# Reading the interface of a lysozyme minibinder

The target is a lysozyme from Enterobacteriaceae. Its binding site is a largely hydrophobic surface of helices bordered by loops.

Target sequence: MNAKIRYGLSAAVLALIGAGASAPEILDQFLDEKEGNHTTAYRDGAGIWTICRGATRGDGKPVIPGMKLSKEKCDRVNAIERDKALAWVEKNIRVPLTEPQKAGIASFLSVQHWPR

Starting minibinder, 94 residues: QKKESSKEIIDKIVDFFKESSKKARESGGSRSKIFKDFKDNPNTEIKLKKIQELTLEDFEEVLERLEKLKKEDPYFEGSINILEFFEKLIKKRQ

All structures and binding outcomes here are computed, not measured. Each mutant alters the working design, the best binder so far.

## The hydrophobic pocket and its surroundings

Problem: The binder's Phe85, in helix 5, sits among target Leu9, Val13, Ile17, Ile26, Phe30, Pro100 and Gly104. Is changing phenylalanine 85 to tyrosine predicted to weaken binding?

Solution: Yes, far weaker binding is predicted, and no reliable pose emerges. This nonpolar pocket probably accommodates the added hydroxyl poorly.

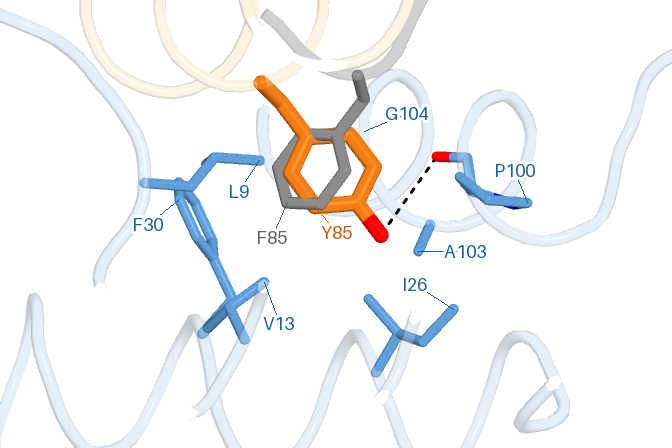
Phenylalanine 85 (old side chain, gray) to tyrosine (new, orange), with target residues including Leu9, Ile26 and Phe30 in blue. Each close-up shows one of several predicted models, with close polar atoms joined by dashes; the description keeps to bonds found in a majority of the models.

Problem: Might changing phenylalanine 85 to glycine, in the same pocket, be expected to give poorer binding?

Solution: Yes, much poorer binding is expected, with the pose uncertain. Glycine likely leaves the pocket empty and may loosen the helix.

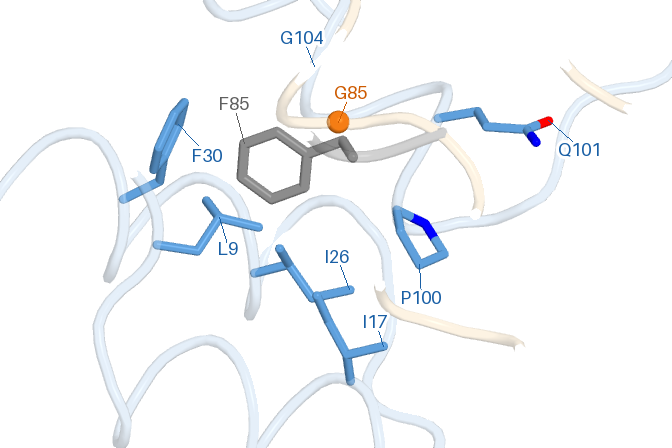
Phenylalanine 85 to glycine, with target Ile17, Ile26 and Phe30.

Problem: Binder Pro74 rests against target Pro115. What affinity change is expected from proline 74 to phenylalanine?

Solution: Essentially none is predicted, so proline stays. The ring finds no steady partner, and contacts elsewhere with target Gly54 and Val95 lapse, suggesting these are dispensable.

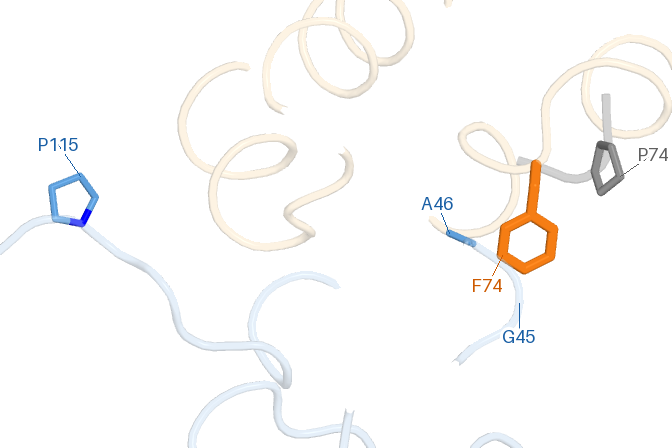
Proline 74 to phenylalanine, with target Gly45, Ala46 and Pro115.

## Around target Phe108 and Trp88

Problem: Binder Ser20 grazes target Phe108, while binder Ile46 has no steady target contact. Is a mutant with serine 20 to threonine plus isoleucine 46 to glutamate predicted to bind less well than the working design?

Solution: No; better binding is predicted, and both substitutions enter the working design. Thr20 settles against target Phe108, plausibly through its added methyl group, while Glu46 makes no steady contact. Either could account for the gain.

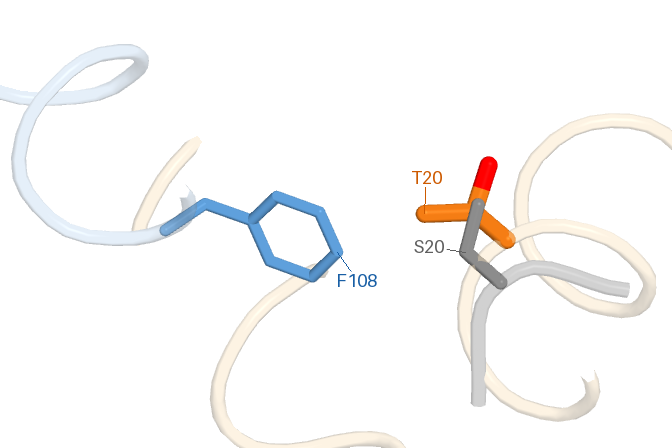
Serine 20 to threonine, beside target Phe108.

Problem: Binder Thr20 now meets target Phe108, and binder Glu87 lacks a steady partner. Might threonine 20 to leucine with glutamate 87 to isoleucine be expected to impair binding?

Solution: No; predicted binding is similar, and neither is kept. Leu20 still meets Phe108, Ile87 reaches target Tyr7, and binder Ile34 gains target Gln112. Extra contacts need not bring improvement.

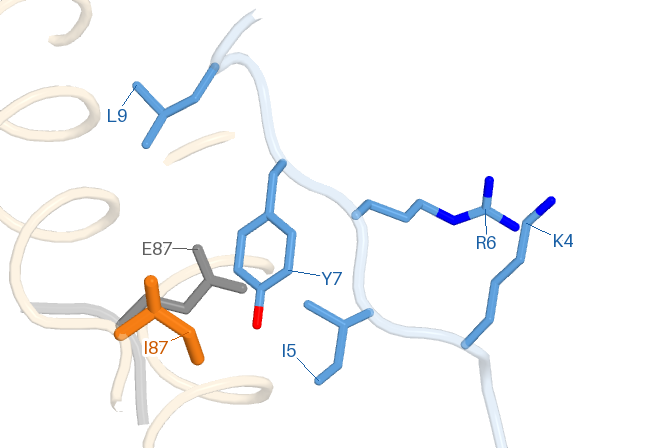
Glutamate 87 to isoleucine, with target Arg6, Tyr7 and Leu9.

Problem: Binder Phe35, in helix 2, lies against target Ala85, Trp88 and Leu109. What affinity change is expected from phenylalanine 35 to arginine?

Solution: An increase is predicted, and Arg35 joins the working design. It retains the Trp88 and Leu109 contacts. Binder Ala24 now meets target Phe108, and binder Lys39 hydrogen-bonds to target Asn92. Binder Arg31 trades a salt bridge with target Glu81 for a hydrogen bond to target Gly54's backbone. A flexible side chain may let the helix seat better.

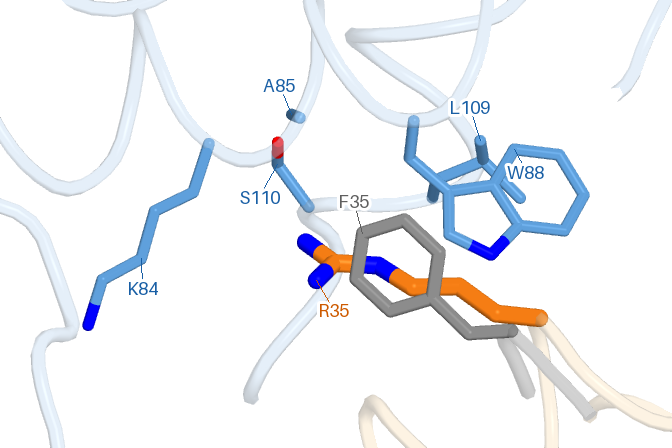
Phenylalanine 35 to arginine, with target Ala85, Trp88 and Leu109.

Problem: Binder Ile34 touches target Phe108 and Leu109; binder Arg93, in a loop, has no steady partner. Is isoleucine 34 to tryptophan with arginine 93 to lysine predicted to weaken binding?

Solution: Yes, far weaker binding is predicted. Trp34 keeps both neighbors, but binder Ala24, Lys39 and Phe86 each lose an interaction. The bulky ring may displace the binder, though its effect is not isolated.

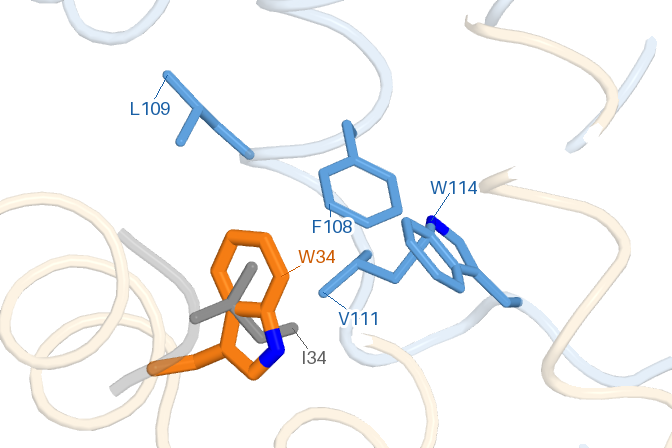
Isoleucine 34 to tryptophan, with target Phe108, Leu109 and Trp114.

## Contacts along binder helices 2 and 5

Problem: Binder Lys39 lies against target Trp88 and hydrogen-bonds to target Asn92; binder Glu77 forms a salt bridge with target Lys34. Might lysine 39 to asparagine with glutamate 77 to lysine be expected to impair binding?

Solution: Yes, much poorer binding is expected. Asn39 keeps only Trp88, and Lys77 merely brushes target Arg116. Shortening one side chain and reversing the other's charge may both contribute.

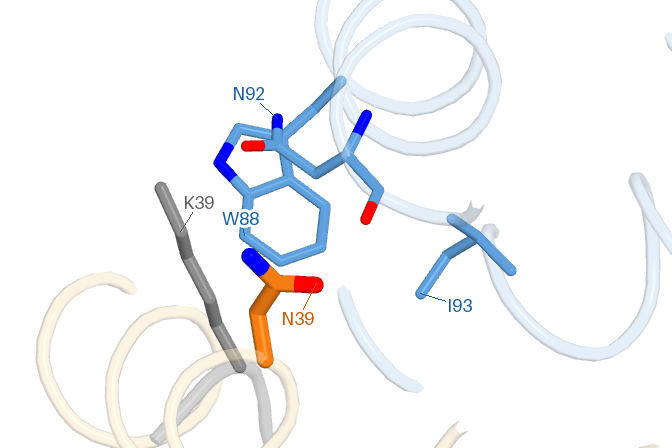
Lysine 39 to asparagine, with target Trp88, Asn92 and Ile93.

Problem: Binder Asn81 contacts target Phe30. What affinity change is expected from asparagine 81 to serine?

Solution: Hardly any is predicted, so asparagine stays. Serine also reaches Phe30. Binder Arg31 gains a hydrogen bond to target Ser110's backbone, perhaps offsetting the one binder Lys39 loses.

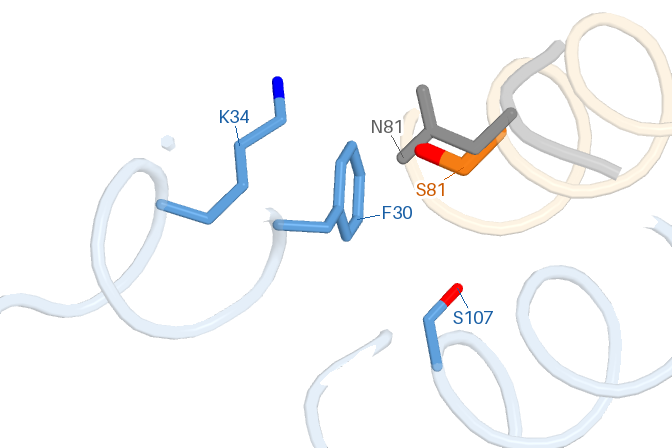
Asparagine 81 to serine, with target Phe30, Lys34 and Ser107.

Problem: Binder Phe85 still occupies the hydrophobic pocket. Is the phenylalanine 85 to serine mutant predicted to bind less well than the working design?

Solution: Yes, a steep drop is predicted. Serine only skims target Leu9, Pro100, Gln101 and Gly104, and is probably too small and polar for this pocket.

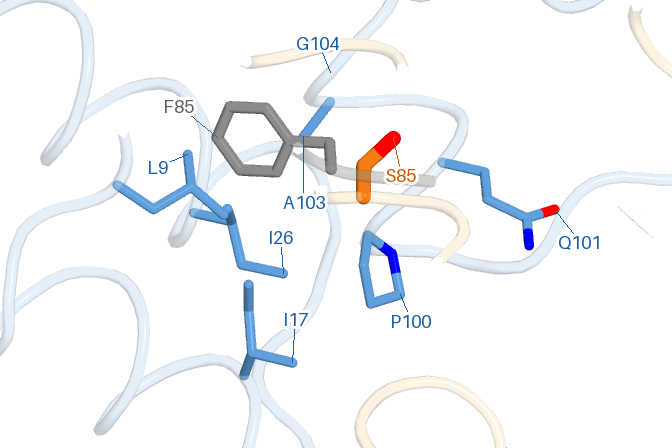
Phenylalanine 85 to serine, with target Leu9, Pro100 and Gly104.

Problem: Binder Lys39 engages target Trp88 and Asn92, while binder Glu67 grazes target Arg6. Might a mutant with lysine 39 to phenylalanine and glutamate 67 to aspartate be expected to bind more poorly?

Solution: Yes, poorer binding is expected. Asp67 still grazes Arg6. Phe39 adds target Val89, Ile93 and Leu109 but forfeits the Asn92 hydrogen bond, while binder Phe38 loses target Trp88 and Ile93. The new ring may compete with its neighbor.

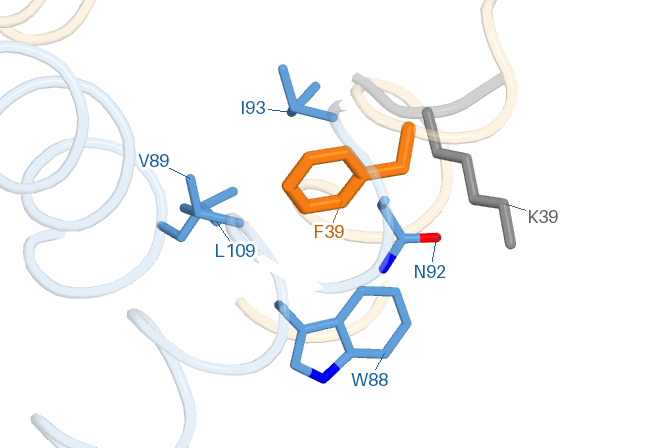
Lysine 39 to phenylalanine, with target Trp88, Asn92 and Ile93.

Problem: Binder Arg35 touches target Trp88 and Leu109, near binder Lys39's hydrogen bond to target Asn92. What affinity change is expected from arginine 35 to tyrosine plus lysine 39 to valine?

Solution: A large decrease is predicted. Tyr35 makes the original phenylalanine's contacts, Val39 touches Asn92 without hydrogen bonding, and binder Phe38 again loses target Trp88 and Ile93. Long, flexible side chains seem preferable, though the two effects cannot be separated.

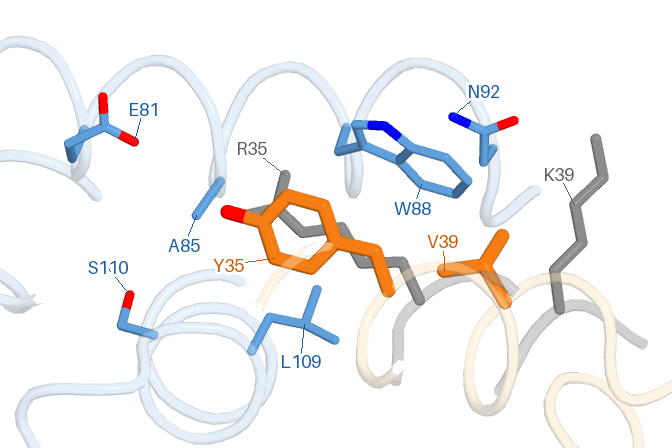
Arginine 35 to tyrosine and lysine 39 to valine, with target Trp88, Asn92 and Leu109.

## Around target Gly104, Ile105 and Leu109

Problem: Binder Phe38 nestles among target Trp88, Ile93, Ile105 and Phe108; binder Glu87 now touches target Tyr7. Is phenylalanine 38 to valine with glutamate 87 to phenylalanine predicted to weaken binding?

Solution: Yes, predicted binding is far weaker, and the mutant cannot be placed confidently. Valine probably cannot span this patch, although Phe87 may share responsibility.

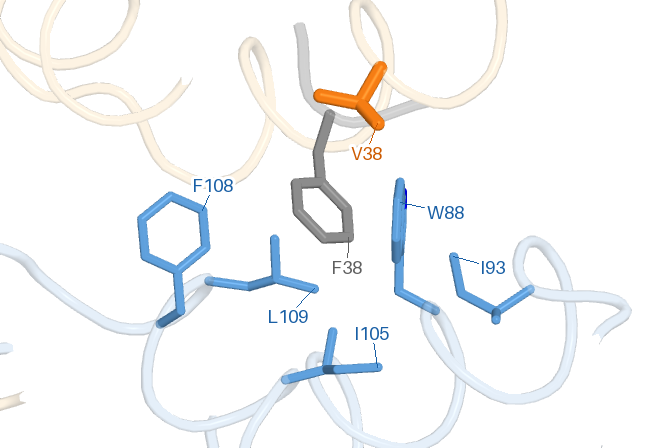
Phenylalanine 38 to valine, overlaid on the earlier design's pose, with target Trp88, Ile105 and Phe108.

Problem: Binder Gly29, in a loop, brushes target Ala46 and Gln112, while binder Phe85 fills its pocket. Might glycine 29 to serine with phenylalanine 85 to tyrosine be expected to impair binding?

Solution: Yes, much poorer binding is expected. Ser29 hydrogen-bonds to target Asp44 and Gln112, and Tyr85 keeps the pocket contacts, but interactions with target Asn92, Leu97 and Pro115 are lost. Since tyrosine alone also fares badly, its buried hydroxyl is the likely cause.

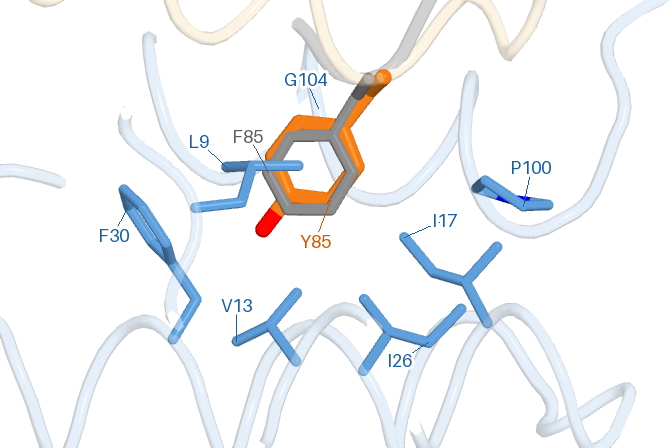
Phenylalanine 85 to tyrosine, with target Val13, Ile17 and Phe30.

Problem: Binder Arg35 meets target Trp88 and Leu109; binder Tyr75 meets target Trp114 and Pro115. What affinity change is expected from arginine 35 to lysine with tyrosine 75 to isoleucine?

Solution: No appreciable change is predicted, and neither is kept. Lys35 preserves arginine's contacts, while Ile75 retains only Trp114. Either long, positive side chain appears to suit position 35.

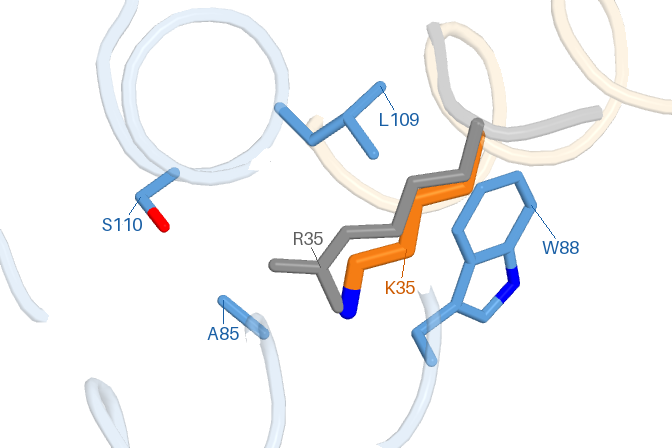
Arginine 35 to lysine, with target Trp88 and Leu109.

Problem: Binder Leu48, in helix 3, rests on target Ile105. Is the leucine 48 to proline mutant predicted to bind less well than the working design?

Solution: Yes, far weaker binding is predicted, with no dependable pose. Proline lacks a backbone amide hydrogen and probably disrupts the helix.

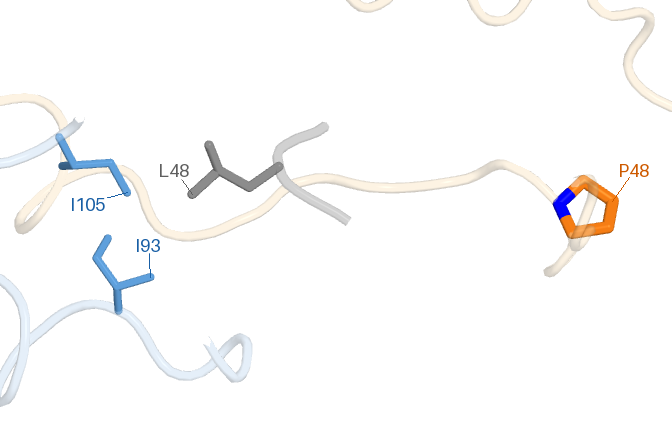
Leucine 48 to proline, overlaid on the earlier design's pose, with target Ile93 and Ile105.

## The whole interface

The best design carries serine 20 to threonine, phenylalanine 35 to arginine and isoleucine 46 to glutamate. It is predicted to bind far better than the start, with a confidently modelled interface.

Final sequence: QKKESSKEIIDKIVDFFKETSKKARESGGSRSKIRKDFKDNPNTEEKLKKIQELTLEDFEEVLERLEKLKKEDPYFEGSINILEFFEKLIKKRQ

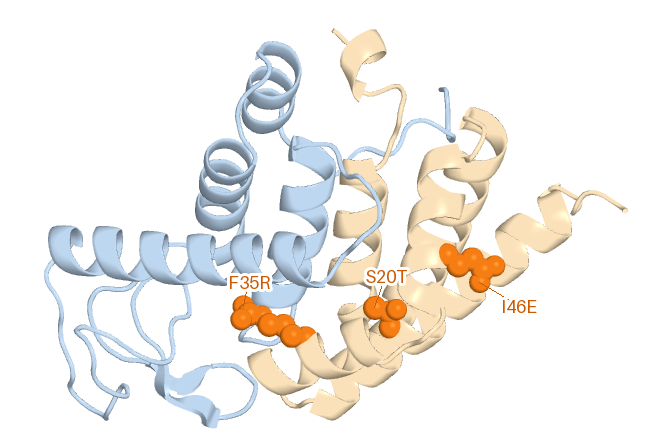
The final complex, with the target pale blue, the binder pale orange and the substituted side chains as orange spheres.

The predictions favor phenylalanine at binder position 85 and, less certainly, at 38, supported by aliphatic Ile34 and Leu48. Beside target Trp88, they favor arginine or lysine at 35 and lysine at 39, which reaches target Asn92. Threonine or leucine at 20 suits target Phe108, and glutamate at 77 complements target Lys34. Binder positions 74, 75 and 81 appear more tolerant.

The predictions argue against shrinking position 85 or adding a hydroxyl there, and against proline at 48. Paired substitutions also caution against extra bulk at 34, a smaller residue at 38, short or aromatic residues at 39, and positive charge at 77.